# Fitting a minibinder to a bacterial cupin

The surface in question belongs to a bacterial cupin domain-containing protein, and it is a patchwork of strands and loops. Prolines and glycines alternate with polar side chains, and several arginines supply positive charge. A 72-residue helical minibinder lies across it.

The target sequence, which may be one domain of the protein, is: MRFVHHPAATVTGPLQPKGQRPGADSGDPQISSVAFDAPDDVRVGVWQCEPGGWPVRNRPDTETCYILSGRATITDAATGDRYEVVAGDVIVQPKGWSGRWDVTETVRKVYSIGVPAADG

The starting binder is: NASLSAAEKARFRARIEELAAQLEELKARGELGSPEGNRLAKEVLAITERVEGASPELEEMLLDIYRRFIYP

Predicted structure:
């Protein structure tokens, strides 16, 4: 594996439209994103989502992300706790987590998702 | 306790396999973000709720769909 570098313009600049966030049940949250080249045990990229909401059930992986801009409410299904997420925050959605996102101001984030290694 | 009968598990397994094939087709056409893609994703989520805690096999199949089609 080699070191990879993605300049600031790819983080803060235009993204590819991807349509509605799958599973949306509130609003019309439109996704834009770019996936970065990365080692095969992580997925890394930039993601943006317009206001709207969706449930998250039993995440298959752990996502760590840094919020560049926007605002969302994240609700934990197990506890009912609600978290207001804003620019500057780091959040971790662990494997197995259930909850929901409700985006109230367009969110842009840099994400890193751990992917289970394939058997050798 | 969310137990499922063997017949219920077989019906869910078949439907989950069908949903995976449909989502794969949409992904190949760049249409996961379409109204049809959202409808299929909502069905995946509804099935997830029905099988939660009741079948490790079905849950693993649904996690694969999430990995392939619903998360970036």
């Amino acid at each position: 594996m080699r070191f990879v570098h993605h300049p600031a313009a790819t983080v803060t600049g235009p993204l590819q439209p991807k349509g509605q966030r799958p599973g949306a049940d509130s609003g019309d949250p439109q996704i834009s994103s770019v996936a970065f080249d990365a080692p095969d045990d992580v997925r890394v990229g930039v993601w943006q989502c317009e206001p709207g909401g969706w449930p998250v059930r039993n995440r298959p992986d752990t996502e760590t992300c840094y919020i560049l801009s926007g605002r969302a409410t994240i609700t934990d299904a197990a506890t009912g706790d609600r978290y207001e997420v804003v620019a500057g925050d780091v959040i971790v959605q662990p494997k197995g987590w259930s909850g929901r996102w409700d985006v109230t101001e367009t969110v842009r984030k840099v994400y890193s998702i751990g992917v289970p290694a394939a058997d050798g | 306790n969310a137990s499922l009968s063997a017949a219920e598990k077989a019906r869910f397994r078949a439907r989950i396999e069908e949903l995976a094939a449909q989502l794969e087709e949409l992904k190949a056409r760049g249409e996961l973000g379409s109204p049809e893609g959202n409808r299929l994703a909502k069905e995946v989520l509804a099935i997830t709720e029905r099988v939660e805690g009741a079948s490790p096999e079905l849950e693993e199949m649904l996690l694969d769909i999430y990995r392939r089609f619903i998360y970036p």

A script picks the substitutions, always in the binder, and each new design is built on and compared with the best design so far. All the structures and binding effects here are computed, and none is measured.

## 1. Leu45Val and Phe69Tyr

The variant with Leu45Val and Phe69Tyr may well bind less tightly than the starting design, according to the prediction. In the original binder, Leu45 on helix 2 rests against the target's Arg57, while Phe69 on helix 3 only grazes the target's Pro22. Valine shortens the first side chain, and tyrosine adds a hydroxyl to the second. The variant has no reliable modelled position on the target, so we cannot see which change matters. Both are dropped.

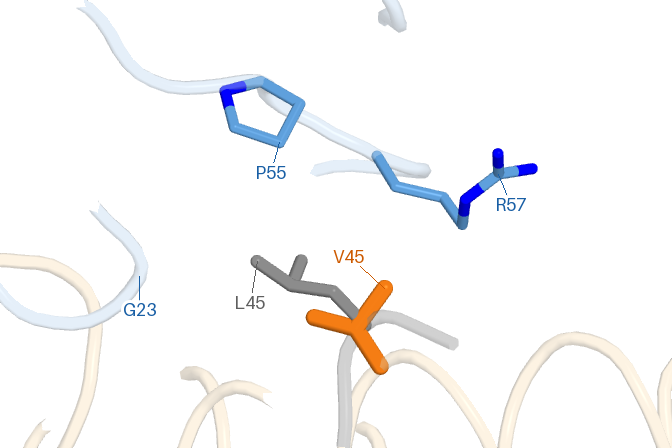
Leu45Val beside the target's Gly23, Pro55 and Arg57, with the old side chain in gray, the new one in orange and target residues in blue. Only one of the repeated predictions is pictured each time, with dashes for its possible hydrogen bonds; the description keeps to bonds found in a majority of the models.

## 2. Ala41Lys and Glu49Val

Two changes are made to helix 2, Ala41Lys and Glu49Val, and the predicted outcome for binding is a decline. Ala41 sits against the target's Pro22, and Glu49 forms a salt bridge with the target's Arg57. The pair adds a positive charge and removes a negative one, which plausibly suits an arginine-rich surface poorly. No dependable complex emerges to check that idea, and the starting design stays.

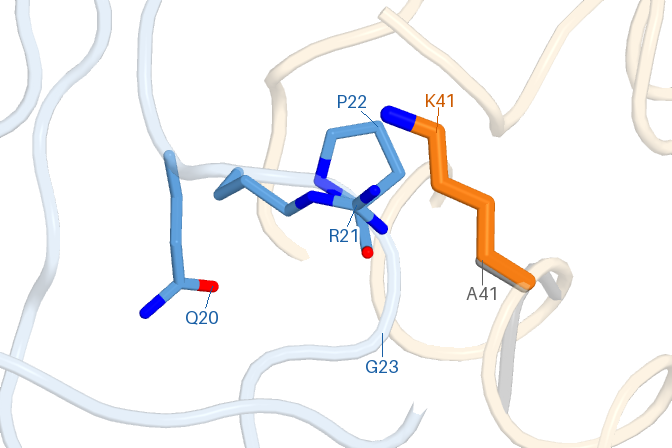
Ala41Lys, laid onto the earlier design's pose, near target residues Gln20 to Gly23.

## 3. Glu49Asp

Incorporating Glu49Asp is predicted to boost affinity. Aspartate keeps the negative charge on helix 2 but is one carbon shorter. It preserves the salt bridge to the target's Arg57 and now also packs against that residue, which suggests a snugger fit. This becomes the best design so far.

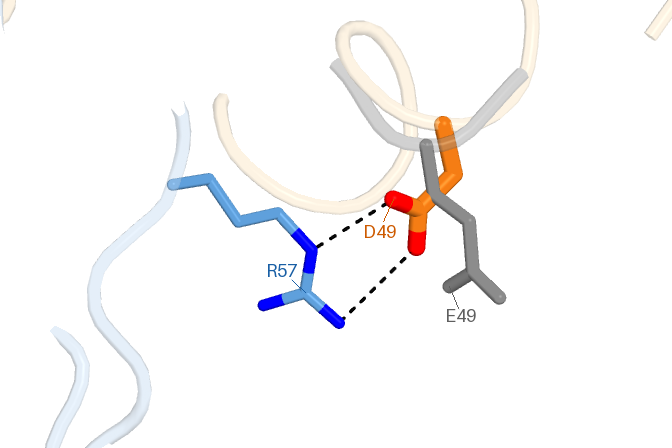
Glu49Asp next to the target's Arg57.

## 4. Leu45Trp

Taken alone, Leu45Trp is expected to bind far less tightly than the best design so far. Leucine offers a moderate hydrophobic surface to the target's Arg57, whose long side chain can pack as well as carry charge. With tryptophan, the model cannot place the binder with any certainty. The double ring may be too large for this spot on helix 2, so Leu45 stays.

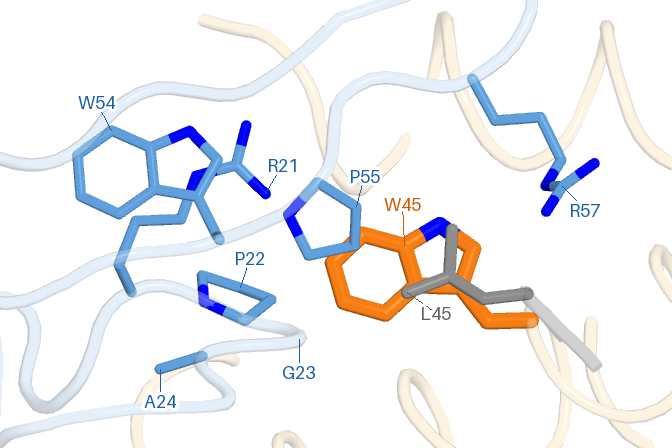
Leu45Trp among target residues including Pro22, Gly23, Trp54, Pro55 and Arg57.

## 5. Arg67Phe

The next change is Arg67Phe, and the computed outcome is a steep decline in binding. Arg67, on helix 3 of the binder, leans on the target's Pro60. Aromatic rings often stack well on proline, yet this variant yields no trustworthy arrangement. Arginine's flexibility or charge may matter more here than extra hydrophobic surface, and it is retained.

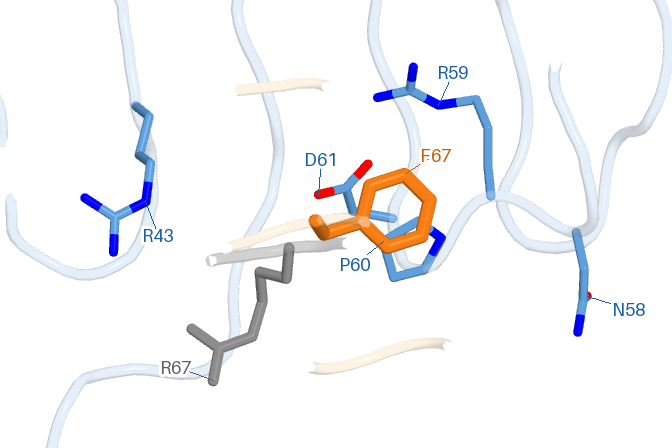
Arg67Phe, laid onto the earlier design's pose, with the target's Arg43, Pro60 and Asp61.

## 6. Ile70Leu

Introducing Ile70Leu should leave predicted affinity about the same. Ile70, on helix 3, packs against the target's Pro22. Leucine is the same size but branches differently, and it exchanges that contact for a hydrogen bond from its backbone to the target's Arg21. The trade appears roughly even, and the best design so far keeps isoleucine.

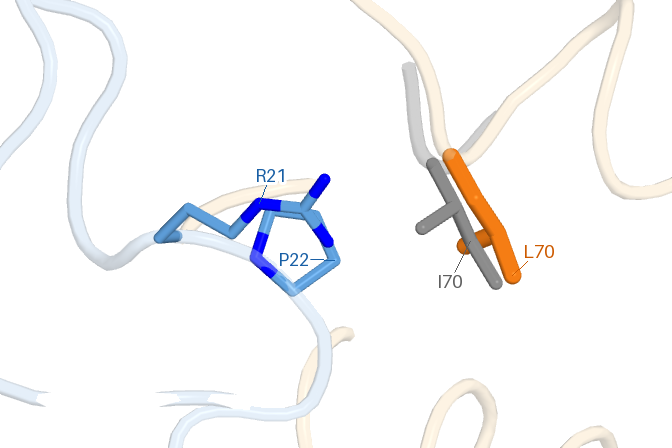
Ile70Leu beside the target's Arg21 and Pro22.

## 7. Asn38Leu and Tyr66Trp

Together, Asn38Leu and Tyr66Trp give a design expected to bind much more weakly. The binder's Asn38, on helix 2, hydrogen bonds to the target's Gln20 and to the backbone of its Gly23 and Ala24. Leucine has a similar size, but its side chain cannot make those bonds. On helix 3, tryptophan enlarges a tyrosine that lies against the target's Arg57 and Pro60. The modelled placement becomes uncertain, either change could be responsible, and neither is kept.

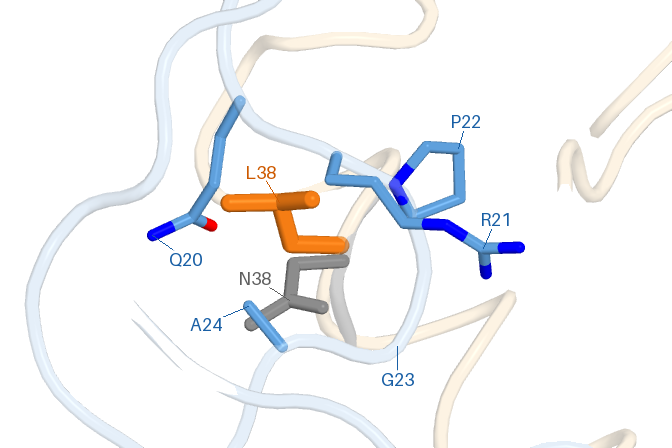
Asn38Leu, laid onto the earlier design's pose, along target residues Gln20 to Ala24.

## 8. Gly33Trp and Asp49Tyr

The binder receives Gly33Trp and Asp49Tyr, and the predicted result is a large drop in binding. Gly33 sits in a binder loop and makes a backbone-to-backbone hydrogen bond with the target's Gln20, a close approach that a bulky side chain could obstruct. Tyrosine at 49 removes the charge that pairs with the target's Arg57. Without a credible complex, both explanations remain guesses. The pair is discarded.

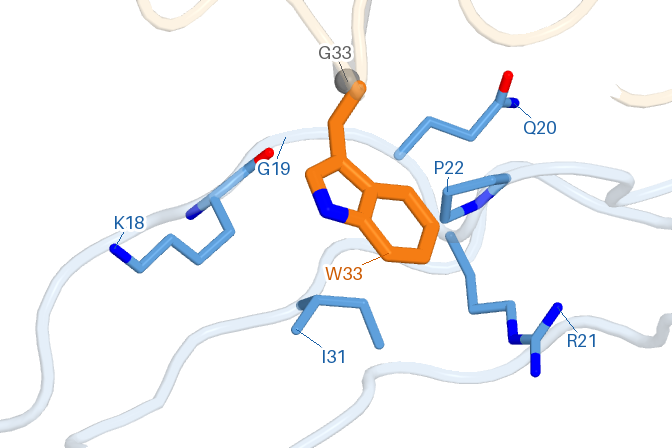
Gly33Trp, laid onto the earlier design's pose, near target residues Lys18 to Pro22 and Ile31.

## 9. Asn38His and Tyr71Phe

Incorporating Asn38His and Tyr71Phe is predicted to reduce affinity sharply. Histidine can form hydrogen bonds, but its ring may not reproduce the geometry of asparagine against the target's Gln20, Gly23 and Ala24. Tyr71, in the binder's tail, packs on the target's Val56 and Pro60, and phenylalanine keeps its ring while removing its hydroxyl. Modest as both changes look, the model finds no convincing fit, and both are left behind.

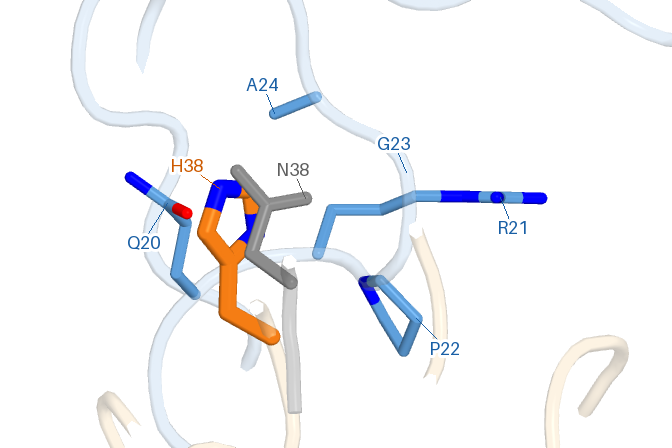
Asn38His beside target residues Gln20 to Ala24.

## 10. Arg67Tyr

On its own, Arg67Tyr may well bind far less tightly, by the model's estimate. Arginine's contact with the target's Pro60 gives way to an unresolved interface, just as with phenylalanine. A hydroxyl does not rescue the ring, which strengthens the inference that this helix 3 position prefers a flexible, positive side chain. Arg67 stays.

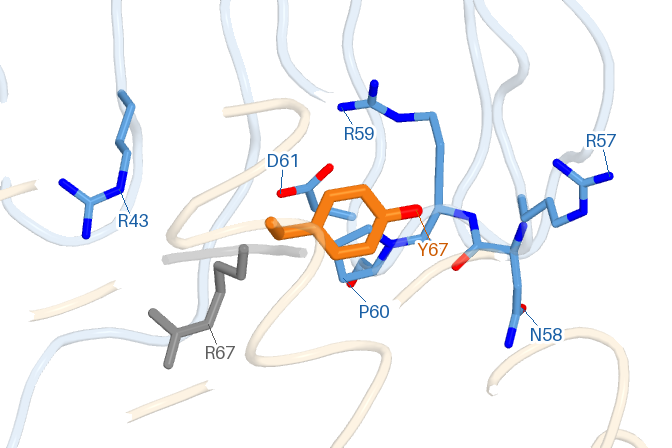
Arg67Tyr, laid onto the earlier design's pose, near the target's Arg43 and Arg57 to Asp61.

## 11. Tyr66Asn and Pro72Val

Two changes are made, Tyr66Asn and Pro72Val, and the predicted outcome is a large improvement. At the binder's very end, Pro72 touches the target's Trp47 and Tyr111. Valine keeps both and also reaches Ile113, a natural match of a branched hydrophobic side chain to a nonpolar patch on the strands.

On helix 3, the smaller Asn66 still meets the target's Pro60 but gives up tyrosine's contact with Arg57. The backbone of the binder's Ile70 also gains a hydrogen bond to the target's Arg21. The end of the binder may be settling in better, though the credit cannot be divided between the substitutions. Both are carried forward.

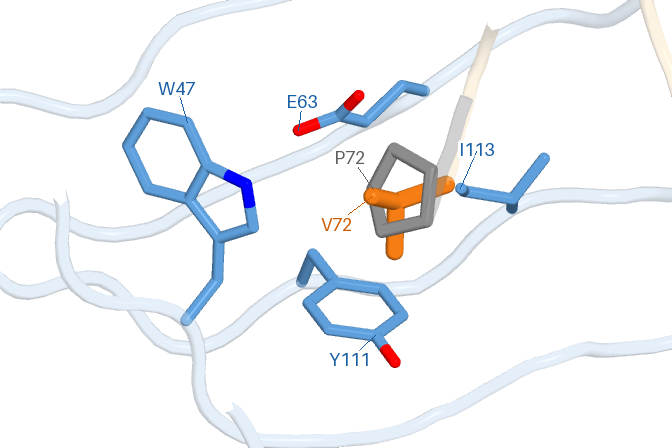
Pro72Val with the target's Trp47, Glu63, Tyr111 and Ile113.

## 12. Glu52Gln

Adding Glu52Gln is expected to raise affinity. Glu52, in the loop after helix 2, has no consistent contact with the target. Glutamine has nearly the same shape without the charge, and it packs against the target's Asn58. That new contact may account for the gain, and it suggests that an acid is not always the best choice near this arginine-rich patch. Gln52 joins the best design so far.

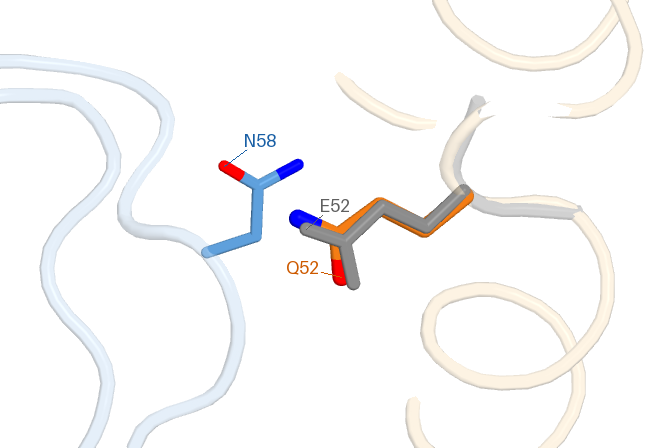
Glu52Gln next to the target's Asn58.

## 13. Leu45Phe and Val72Gln

The variant combining Leu45Phe and Val72Gln is predicted to bind less tightly. Phe45 spreads further than leucine, touching the target's Gly23 and Pro55 as well as Arg57. However, nearby on helix 2, the binder's Asn38 stops packing on the target's Gln20, and its Lys42 loses the target's Asp25.

At the tail, Val72 has been packing on the target's Tyr111 and Ile113, with a backbone hydrogen bond to Arg43. Polar glutamine only brushes these residues. A displaced helix or a looser tail could each explain the decline, and neither substitution is kept.

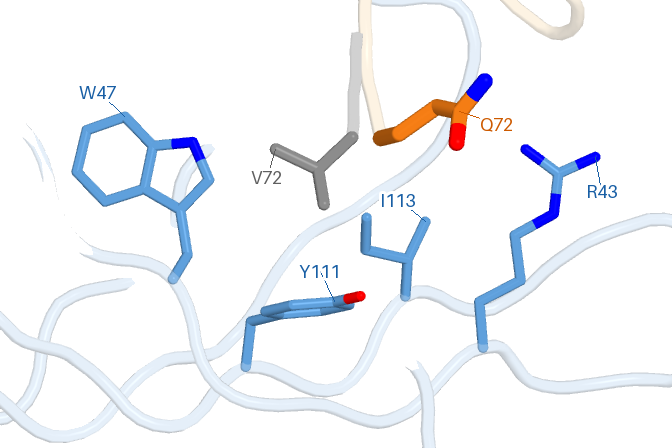
Val72Gln near the target's Arg43, Trp47, Tyr111 and Ile113.

## 14. Tyr71Gln

A single change is made to the tail, Tyr71Gln, and the computed outcome is a decline in binding. Tyrosine lies against the target's Val56, Arg59 and Pro60 and hydrogen bonds to the backbone of Arg57. Of these, glutamine keeps only Pro60. It adds a hydrogen bond to the target's Arg21, while the binder's Asn66 picks up the Arg57 backbone.

The effects spread to the binder's Arg67, which loses hydrogen bonds with the target's Arg43 and Pro60 and its packing on Asp61. The tyrosine ring seems to hold this region in place, and it stays.

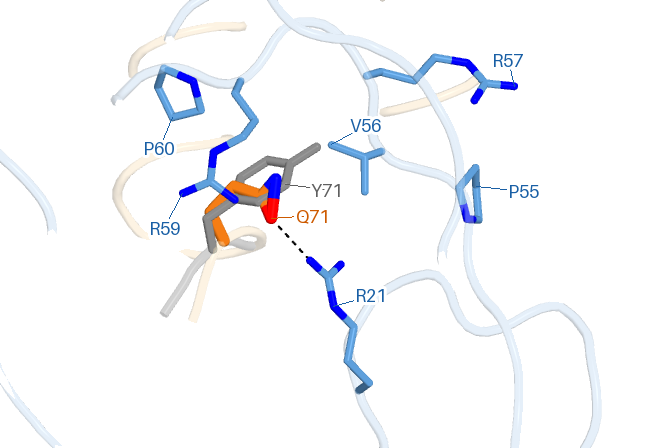
Tyr71Gln among the target's Arg21, Val56, Arg57, Arg59 and Pro60.

## 15. Gly33Leu and Asn38His

Incorporating Gly33Leu and Asn38His is predicted to cut affinity substantially. Both original residues hydrogen bond to the target's Gln20, the loop glycine through its backbone and the helix 2 asparagine as part of a network that extends to Gly23 and Ala24. Larger side chains may crowd this stretch, but the complex is too uncertain to show how. Both are dropped.

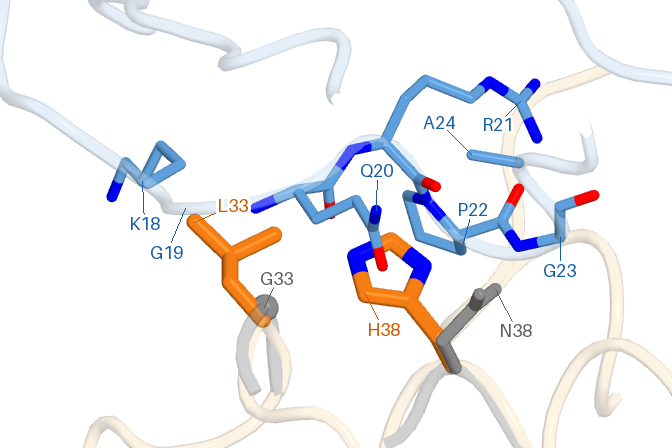
Asn38His and Gly33Leu, laid onto the earlier design's pose, along target residues Lys18 to Ala24.

## 16. Asn38Ala and Tyr71Ile

The design with Asn38Ala and Tyr71Ile is expected to bind far more weakly. Alanine removes the amide that reaches the target's Gln20, Gly23 and Ala24. Isoleucine is hydrophobic, but it lacks tyrosine's flat ring for the target's Val56, Arg59 and Pro60, and has no hydroxyl to offer the Arg57 backbone. No well-defined complex results, perhaps because separate anchors weaken at once. The best design so far is unchanged.

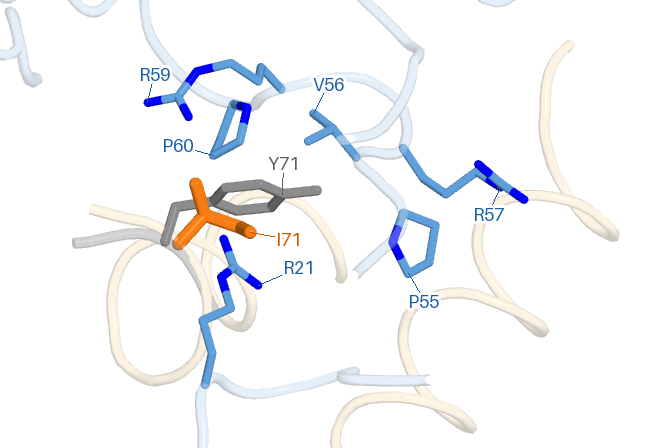
Tyr71Ile, laid onto the earlier design's pose, near the target's Val56, Arg57, Arg59 and Pro60.

## 17. Ala14Val and Leu63Ala

The binder takes Ala14Val and Leu63Ala, and the predicted outcome is an improvement. Position 14, on helix 1, makes no lasting target contact with either side chain. On helix 3, Leu63 packs against the target's Pro60, which alanine scarcely reaches. The binder's Arg67 also loses its hydrogen bond to the Pro60 backbone. These contacts do not explain the gain, and neither substitution is tested alone. Both are carried forward.

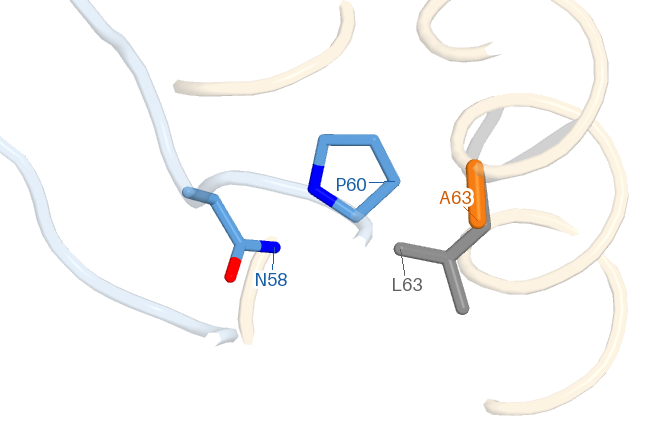
Leu63Ala beside the target's Asn58 and Pro60.

## 18. Arg67His and Tyr71Trp

Introducing Arg67His and Tyr71Trp is predicted to lower affinity greatly. By now, the binder's Arg67 forms a salt bridge with the target's Asp61 and packs on Pro60, Asp61, Val115 and Pro116. Histidine is shorter and usually neutral, so it is unlikely to do the same. Tryptophan at 71 brings a larger ring to the target's Val56, Arg59 and Pro60, without tyrosine's hydroxyl. The model gives no secure placement, and neither change is adopted.

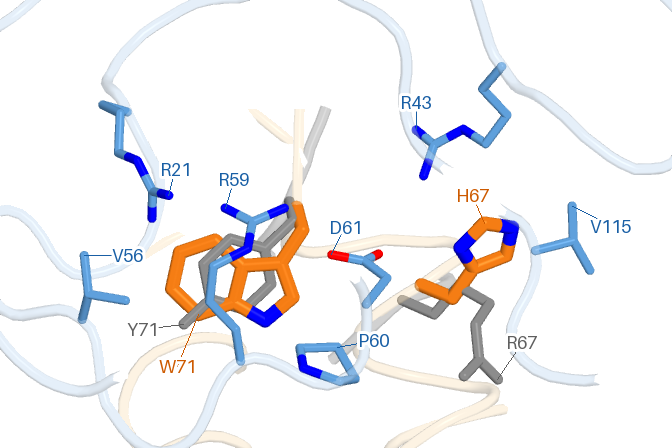
Tyr71Trp and Arg67His among target residues including Arg43, Val56, Arg59, Pro60 and Asp61.

## What this target wants from a binder

The best design overall is design 17, which carries Ala14Val, Glu49Asp, Glu52Gln, Leu63Ala, Tyr66Asn and Pro72Val. Its interface is modelled with confidence, and its predicted binding is far better than that of the starting design.

Its sequence is: NASLSAAEKARFRVRIEELAAQLEELKARGELGSPEGNRLAKEVLAITDRVQGASPELEEMLADINRRFIYV

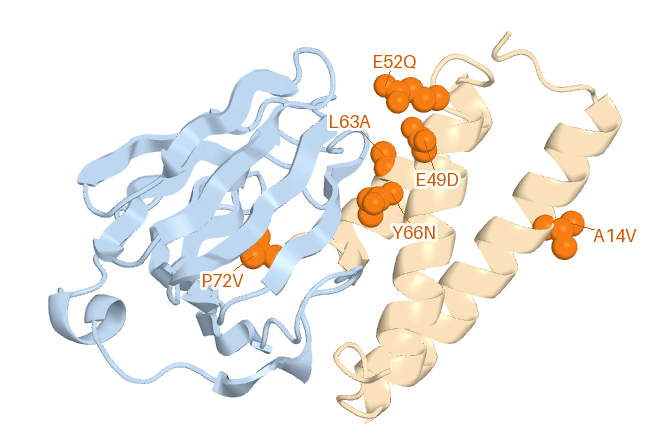
The whole final complex, with the target in pale blue, the binder in pale orange and the side chains that differ from the start as orange spheres.

Along the target's stretch from Gln20 to Asp25, the predictions favor compact residues and backbone hydrogen bonding, supplied by the binder's Gly33, Asn38 and Ala41, with Lys42 alongside. Every design that replaces one of the first three fares worse, though always with a second substitution present.

Around the target's Arg57, they favor a medium hydrophobic side chain at binder position 45 and a short acid at 49. In the final model, Leu45, Thr48 and Asp49 all pack against that arginine, although the earlier salt bridge is no longer evident. Neutral Gln52 covers the target's Asn58.

Around the target's Pro60 and Asp61, the binder's Arg67 and Tyr71 carry the interface, the first with reach and positive charge, the second with a ring and a hydroxyl. Smaller residues are accepted at 63 and 66. Beyond them, hydrophobic Val72 suits the target's Trp47, Tyr111 and Ile113.

The clearest things to avoid, on these predictions, are tryptophan at binder position 45, an aromatic ring at 67 and glutamine in place of Tyr71. Every design that introduces a new aromatic side chain fares worse, so the predictions favor a close fit of modest side chains around the existing anchors.